Review of a minibinder against an M23 peptidase domain protein

The binder covered a surface of strands and adjoining loops on a Peptidase M23 domain-containing protein from Gemmatimonadota, where nonpolar side chains lay among charged and polar ones. All structures here were predicted, and every statement about binding came from scoring their interfaces, with nothing measured.

Target sequence: MGAVATIPSVWPLTESGVITQGLLQGVGGQHPGLDIAVSTDSYIRAAGGGRVVEVGTDEVYGLFVVIEHREGYSTVYAHTSAQMVEQGQQVREREVIALSGSSGQSTAPHLHFEVHLNGNPVDPLTMVEQPN

Starting binder sequence: DKELREFLKNFARISKKMLKMLAEYAESDDEEDDEEYEDLKKNAKLFFKKQMRELRRRLRRLRRRRRRRRRRRR

The predicted pose of the binder on its target:
């Protein structure tokens, strides 16, 4: 039996980090997720079990990973320094999938984390809990 | 070649982080870490295969550029 898809429920880092910006915050009120300050090369974990649907790069998100979960949920992990998975790969909840960084449009080391439900942004803090 | 040196530097840096994490899991008595260890081993192997393929591609390109330069000088 391979990895089981789950609803996103796990903090996407092995460390707590410092939340610096949340959904719809910041200039223009358009922020599509959660920014968590962490040092470069911190371990990024899958927030739930699922299938990697994209391992990509662009000017804004830098090196990023997208995972499809159950019930129409997906997650995005952006500004990474390394991507440790490939498109089509099944991943377990908590599996380390990337290292954090400052790639793309990022002024300081952090993880940019998004949760989507049926293509629409959802506040990640309703799904995952920052550990102490 | 600056691009090659930067690639190798990044490859070494990321590899070091992966090996450190593998060592931390190997020292853990927590059974949940056994699954994470196996997952990390799998992902590390995929990463190394990908990086070695890219390295070979970059070295072939560098050799071709050097051969073209030598032929032009003759």
């Amino acid at each position: 039996m391979g990895a089981v898809a789950t609803i996103p429920s796990v903090w996407p880092l092995t460390e707590s980090g410092v939340i610096t910006q949340g959904l719809l915050q910041g200039v223009g009120g358009q922020h599509p997720g959660l920014d968590i300050a962490v040092s470069t090369d911190s371990y990024i974990r899958a927030a739930g079990g699922g299938r990697v649907v994209e391992v990509g790069t662009d000017e804004v998100y830098g090196l990023f990973v997208v995972i499809e979960h159950r019930e129409g949920y997906s997650t995005v992990y952006a500004h990474t320094s390394a991507q440790m998975v490939e498109q089509g790969q099944q991943v377990r909840e908590r599996e380390v999938i990337a290292l954090s960084g400052s790639s793309g449009q990022s002024t300081a080391p952090h993880l940019h984390f998004e949760v989507h439900l049926n293509g629409n942004p959802v506040d990640p803090l309703t799904m995952v809990e920052q550990p102490n | 070649d600056k691009e090659l040196r930067e690639f190798l530097k990044n490859f070494a840096r990321i590899s070091k982080k992966m090996l450190k994490m593998l060592a931390e899991y190997a020292e853990s008595d927590d059974e949940e870490d056994d699954e994470e260890y196996e997952d990390l081993k799998k992902n590390a192997k995929l990463f190394f295969k990908k990086q070695m393929r890219e390295l070979r591609r970059r070295l072939r390109r560098l050799r071709r550029r050097r051969r073209r330069r030598r032929r032009r000088r003759r």

The 74-residue minibinder met this surface with two helices. The first lay against target Tyr43, Ala82, Met84, Val96 and Leu99 and made a salt bridge to target Asp41. The second made mostly polar contacts, with target Arg45, Gln89, Arg92 and Glu95. Each round made replacements in the best binder so far, called the reference, and was compared with it.

1. Binder Ser28 to Ala was predicted to strengthen binding and was kept. Neither residue made lasting contact with the target from this loop position. Elsewhere, binder Phe47 gained contact with target Ala82, and binder Lys50 a hydrogen bond to the backbone of target Val85. Binder Lys17 lost its backbone hydrogen bond to target Tyr43, and binder Glu36 its salt bridge to target Arg45. The benefit may have come indirectly, from a shift in how the helices sat.

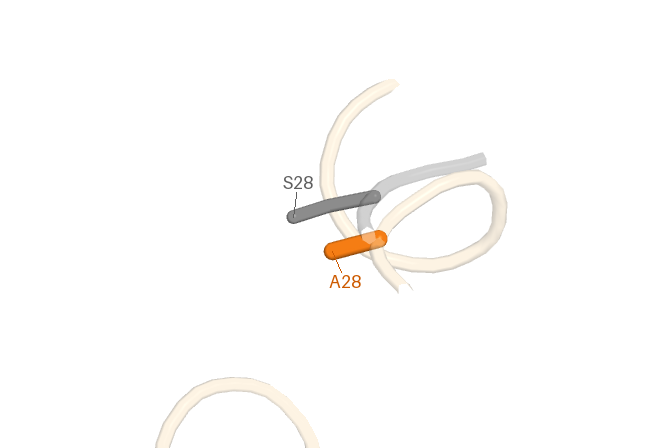
Binder Ser28 to Ala, with the old side chain gray and the new one orange; target residues, blue in close-ups, were too distant to be drawn. The close-ups each come from a single predicted structure, whose polar contacts are dashed; the text follows the consensus of the predictions, so the two can differ.

2. Binder Leu46 to Ile, in the second helix, was favored by the calculation and entered the reference. Leucine had rested against target Val85 and Glu86, while isoleucine retained only Val85. Branching nearer the backbone may have fitted this spot better, though the contacts alone did not explain the gain.

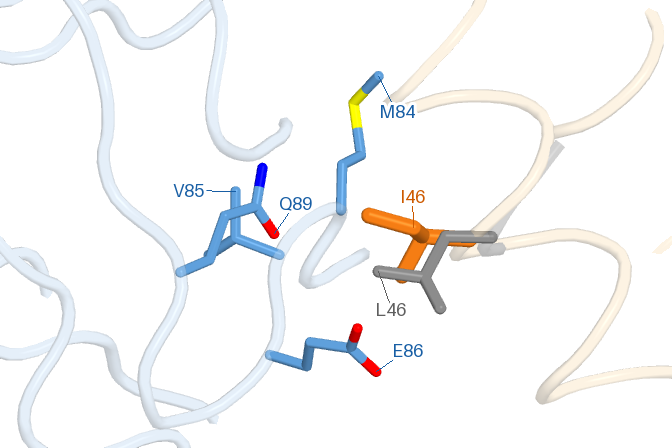
Binder Leu46 to Ile beside target Met84, Val85, Glu86 and Gln89.

3. With binder Asn43 to Ser, predicted binding was far weaker, and the replacement was dropped. Asparagine had lain against target Met84 and hydrogen-bonded to target Gln89, Glu95 and the backbone of Val96. The variant could not be placed reliably on the target. A short hydroxyl side chain probably could not span the partners that the amide linked.

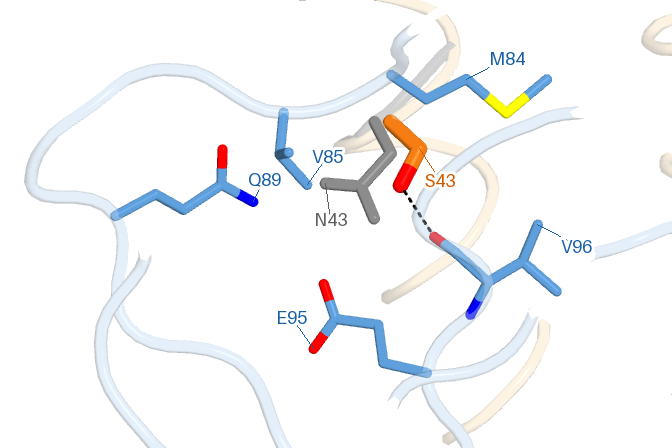
Binder Asn43 to Ser with target Met84, Gln89, Glu95 and Val96.

4. Binder Lys17 to Phe, Ile46 to Asn, Phe47 to Tyr and Lys50 to Ala were together far inferior by the score and were discarded. In the reference, these positions had met target Asp41 and Tyr43, Val85, Ala82 and Met84, and the Val85 backbone, respectively. The variant's placement was uncertain. Adding polarity at nonpolar contacts and removing the lysines could both have hurt, but no replacement was isolated.

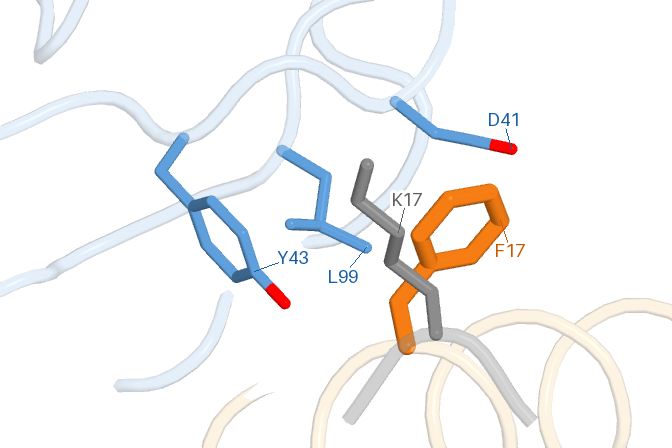
Binder Lys17 to Phe near target Asp41, Tyr43 and Leu99.

5. Binder Met18 to Ile gave stronger predicted binding and was carried forward. Both side chains reached from the first helix to target Met84. Since the partner was unchanged, the stiffer, branched isoleucine may simply have offered a better-shaped surface for that flexible methionine.

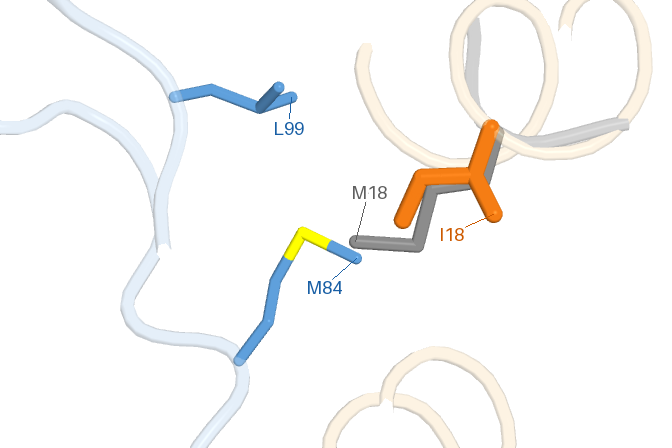
Binder Met18 to Ile beside target Met84 and Leu99.

6. Binder Tyr25 to Phe left predicted binding about the same, and the reference stood. Either ring only grazed target Arg45, suggesting that the tyrosine hydroxyl added little at this edge of the interface.

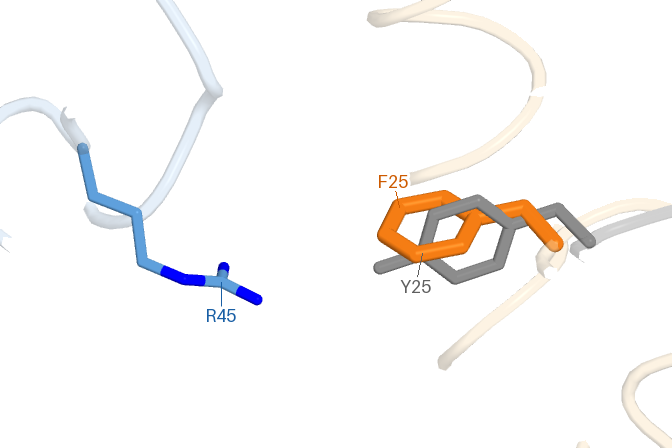
Binder Tyr25 to Phe near target Arg45.

7. Binder Arg13 to Ser was strongly disfavored by the calculation and was not kept. Arginine had formed a salt bridge from the first helix to target Asp41, which serine scarcely reached. Losing both the length and the positive charge needed for that pairing was the likely cause.

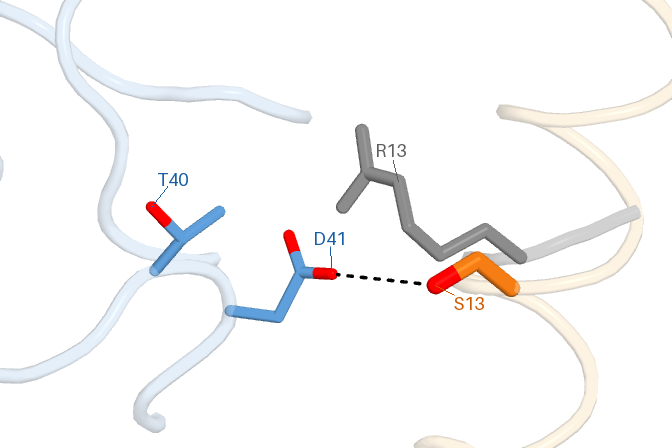
Binder Arg13 to Ser with target Thr40 and Asp41.

8. This round combined binder Arg13 to Val, Ile14 to Ala, Asn43 to Asp and Phe47 to Leu, and was predicted to weaken binding greatly. The reference stayed, and the variant had no dependable bound arrangement. Valine could not keep the salt bridge to target Asp41, and aspartate put a negative charge where asparagine had hydrogen-bonded to target Glu95. The other replacements shrank side chains that had covered target Ala82 and Met84. Any of these could have contributed.

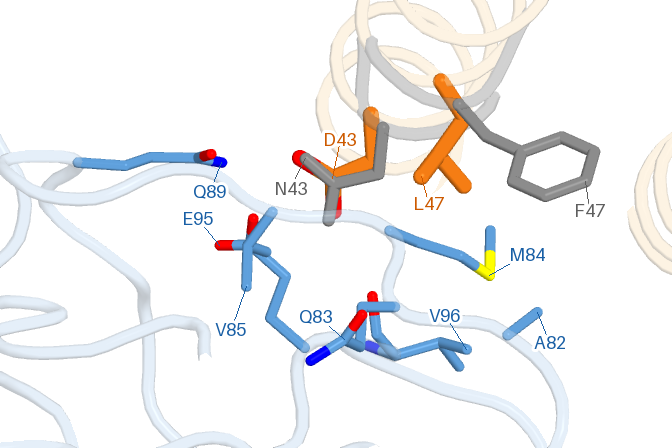
Binder Asn43 to Asp and Phe47 to Leu, laid onto the earlier design's pose, with target Ala82, Met84, Gln89, Glu95 and Val96.

9. Binder Met21 to Tyr, Asp39 to Glu, Lys42 to Tyr and Ala44 to Met made predicted binding much weaker and were set aside. Binder Tyr21 still met target Tyr43 and Val96, and binder Glu39 kept the salt bridge to target Arg92 while remaining near the like-charged target Glu95. Binder Tyr42 exchanged a salt bridge with target Glu95 for contact with target Gln89. Binder Met44, like alanine, only brushed target Met84, with which binder Phe47 lost contact. The added bulk may have disturbed the fit, but the cost could not be assigned to one replacement.

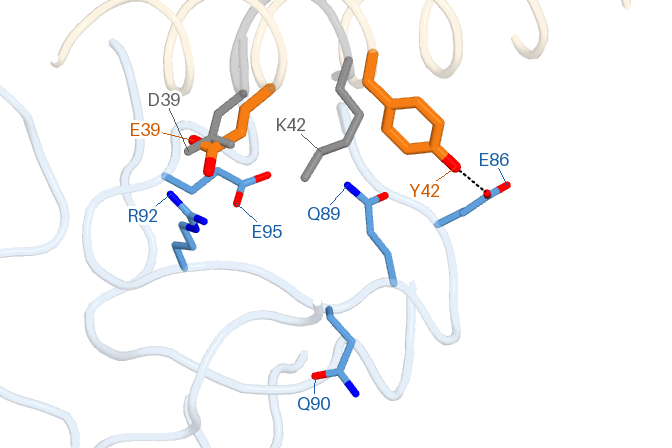
Binder Asp39 to Glu and Lys42 to Tyr with target Gln89, Arg92 and Glu95.

10. Binder Lys42 to Arg was about level by the score and was not adopted in this round. Arginine preserved the salt bridge to target Glu95 but brought its charge near target Arg92, while binder Ile46 gained contact with target Met84. Repulsion and added packing may have offset each other.

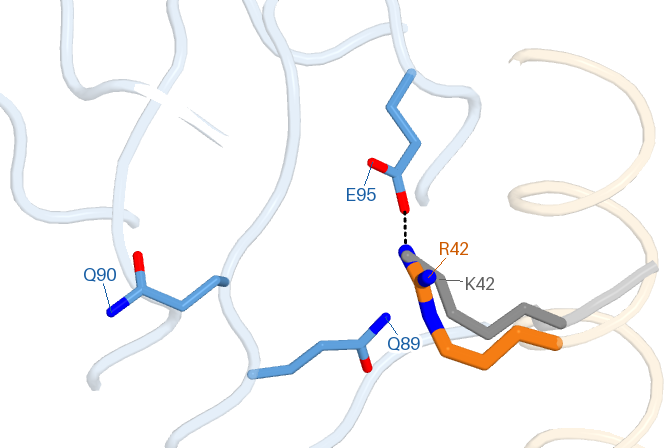
Binder Lys42 to Arg near target Gln89, Gln90 and Glu95.

11. Binder Arg13 to His, Ile14 to Thr, Tyr25 to Arg and Ile46 to Met were heavily disfavored by the calculation, leaving the reference unchanged. The prediction gave no trustworthy placement. Histidine, shorter and mostly neutral, was probably a poor partner for target Asp41. The set also altered nonpolar contacts with target Ala82 and Val85 and added a positive charge at a position near target Arg45, so the cause remained unresolved.

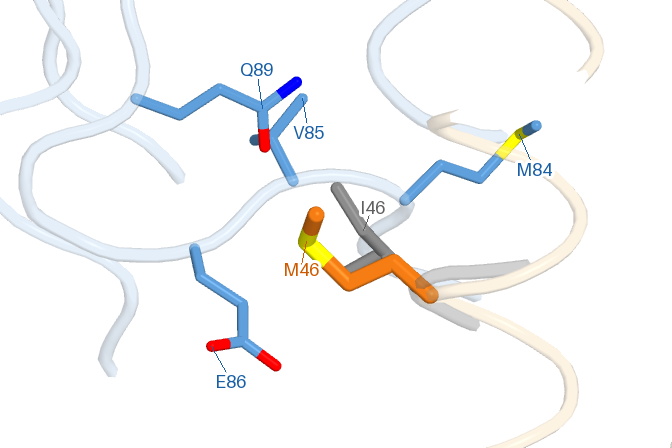
Binder Ile46 to Met beside target Met84, Val85, Glu86 and Gln89.

12. Binder Lys20 to Arg, Glu27 to Gln, Lys42 to Arg and Phe47 to Trp were together superior by the score, and all entered the reference. Binder positions 20 and 27 had no persistent target contact before or after. Binder Arg42 again paired with target Glu95 near Arg92, and tryptophan covered target Ala82 and Met84 as phenylalanine had. Binder Ile14 gained contact with target Ser81, binder Ile46 gained target Met84, and binder Lys50 added a hydrogen bond to the backbone of target Gln83. The larger ring may have helped seat the helices, since Arg42 alone had been neutral, but tryptophan was never tested separately.

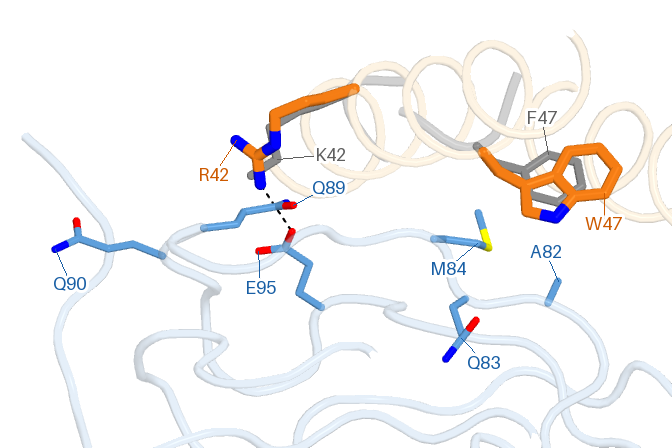
Binder Phe47 to Trp and Lys42 to Arg with target Ala82, Gln83, Met84 and Glu95.

13. Binder Phe11 to Tyr made no appreciable difference to predicted binding and was left out. Neither ring engaged the target consistently. The hydrogen bond from binder Lys50 to the backbone of target Gln83 disappeared, which suggested that this bond mattered little by itself.

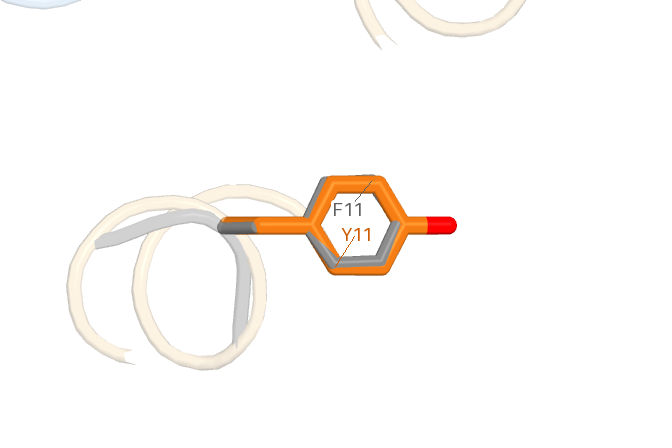
Binder Phe11 to Tyr, with no target residue near enough to be drawn.

14. With binder Arg42 to Ser, predicted binding was essentially unchanged, and arginine stayed. Serine gave up the salt bridge to target Glu95 but also escaped the like charge of target Arg92. These effects may have cancelled, or the position may have contributed little.

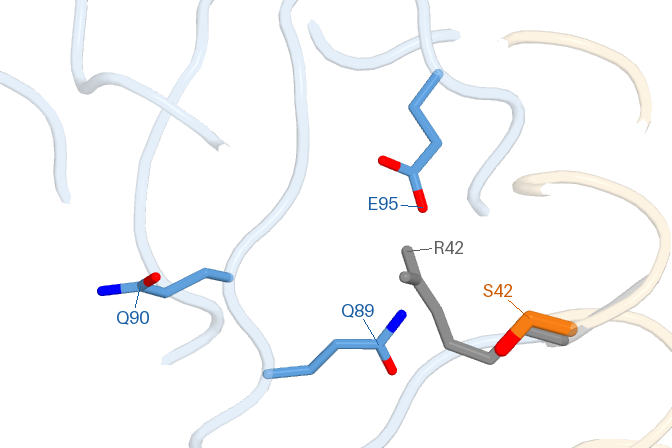
Binder Arg42 to Ser near target Gln89, Gln90 and Glu95.

15. Binder Ile14 to Leu, Ile18 to Met, Glu35 to Val and Lys50 to Met were, as a set, neither favored nor disfavored by the calculation, and none was kept. Binder Leu14 retained target Ser81 and Ala82, and binder Met18 retained target Met84. Binder Val35 settled against target Arg92, which glutamate had only skimmed, while binder Met50 lost the hydrogen bonds to the target backbone at Gln83 and Val85. Elsewhere, binder Lys17 gained a hydrogen bond to the backbone of target Asp41, and binder Met21 moved from target Val96 to Met84 and Leu99. Gains and losses plausibly balanced.

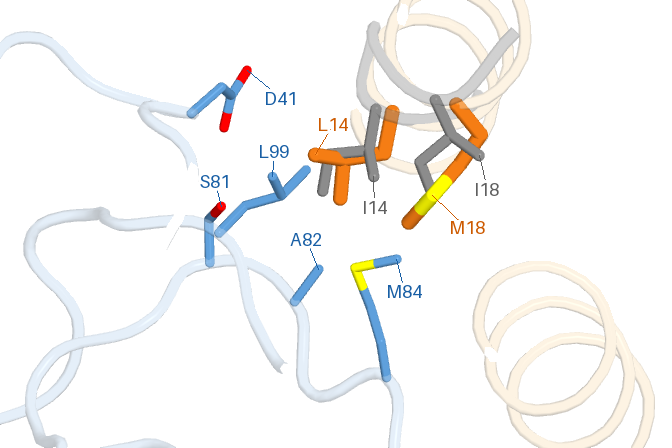
Binder Ile14 to Leu and Ile18 to Met with target Ser81, Ala82, Met84 and Leu99.

16. Binder Phe7 to Trp scored about the same as the reference and was not retained. Neither side chain held a contact with the target, so the larger ring apparently had nothing to add from this part of the first helix.

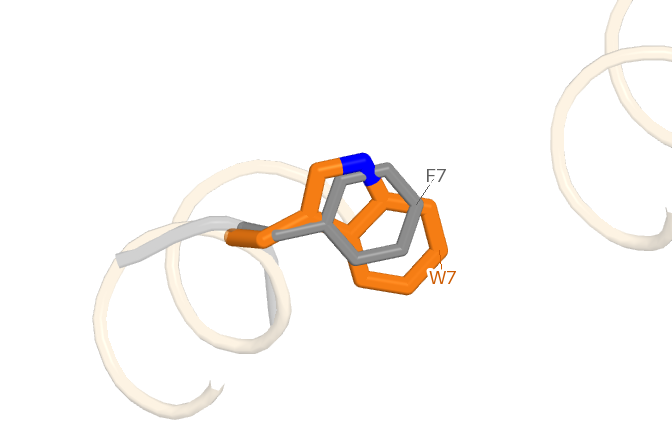
Binder Phe7 to Trp, with no target residue within drawing range.

17. Binder Arg13 to Gln was predicted to weaken binding and was rejected. The salt bridge to target Asp41 vanished with no lasting contact in its place, and binder Lys17 lost contact with target Leu99. Glutamine was less costly than serine had been, but a fairly long, neutral polar side chain seemed unable to substitute for the charge pair.

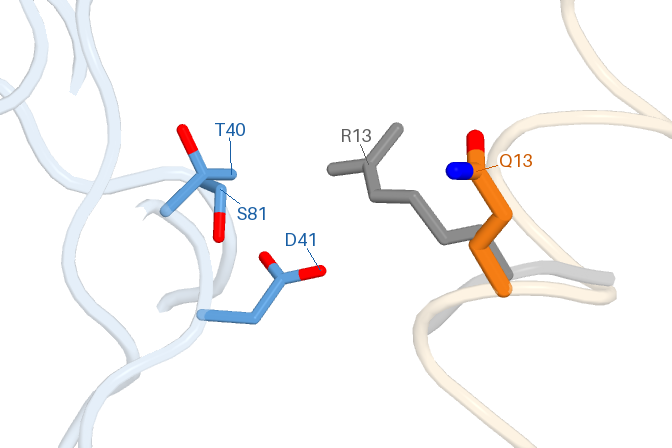
Binder Arg13 to Gln with target Thr40, Asp41 and Ser81.

18. Binder Glu24 to Leu had little effect on predicted binding, so the reference remained. Glutamate had hydrogen-bonded to target Tyr43, whereas leucine found no regular partner. Binder Lys17 gained a backbone hydrogen bond to that tyrosine and binder Leu40 came against target Val96, which may have compensated.

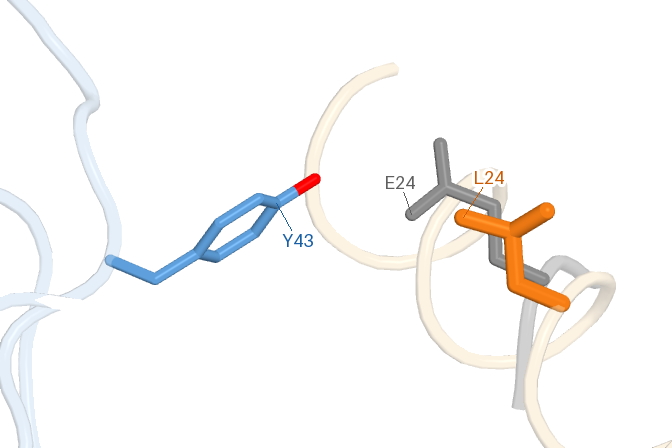
Binder Glu24 to Leu beside target Tyr43.

The best design overall came from round 12, and its predicted binding was far stronger than that of the starting design, with a confidently modelled interface. It carried Met18 to Ile, Lys20 to Arg, Glu27 to Gln, Ser28 to Ala, Lys42 to Arg, Leu46 to Ile and Phe47 to Trp.

Final binder sequence: DKELREFLKNFARISKKILRMLAEYAQADDEEDDEEYEDLKRNAKIWFKKQMRELRRRLRRLRRRRRRRRRRRR

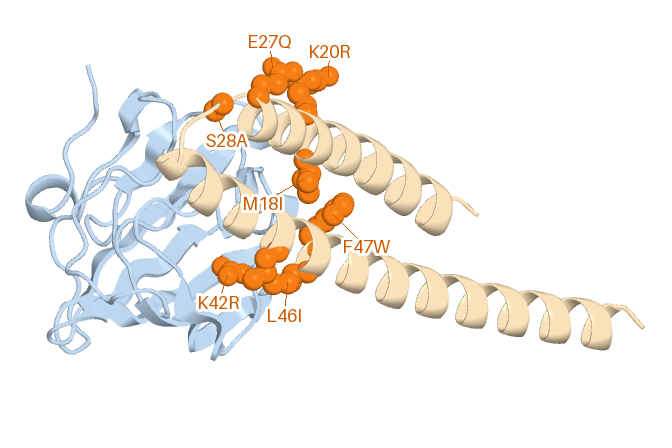
The whole final complex, with the target pale blue, the binder pale orange and the side chains that differed from the start as orange spheres.

The predictions favored a binder with nonpolar packing between two polar anchors. One anchor was binder Arg13, long and positive, opposite target Asp41. The other was binder Asn43, whose amide linked target Gln89, Glu95 and the Val96 backbone. Over target Ala82, Met84 and Val85, the calculation preferred isoleucine at binder positions 18 and 46, accompanied by an aliphatic residue at 14 and a large aromatic one at 47, where tryptophan was supported only as part of a set. Binder Lys17 and Met21 covered target Tyr43, and binder Asp39 paired with target Arg92, though none was varied alone.

Binder positions 7, 11, 24, 25 and 42 tolerated the single replacements tried, without predicted gain. The clearest things to avoid were a shorter, neutral residue at binder position 13 and loss of the amide at 43. Sets that made the nonpolar contacts smaller or more polar, or enlarged binder positions 21, 39, 42 and 44 together, were also disfavored, although their individual effects remained unknown.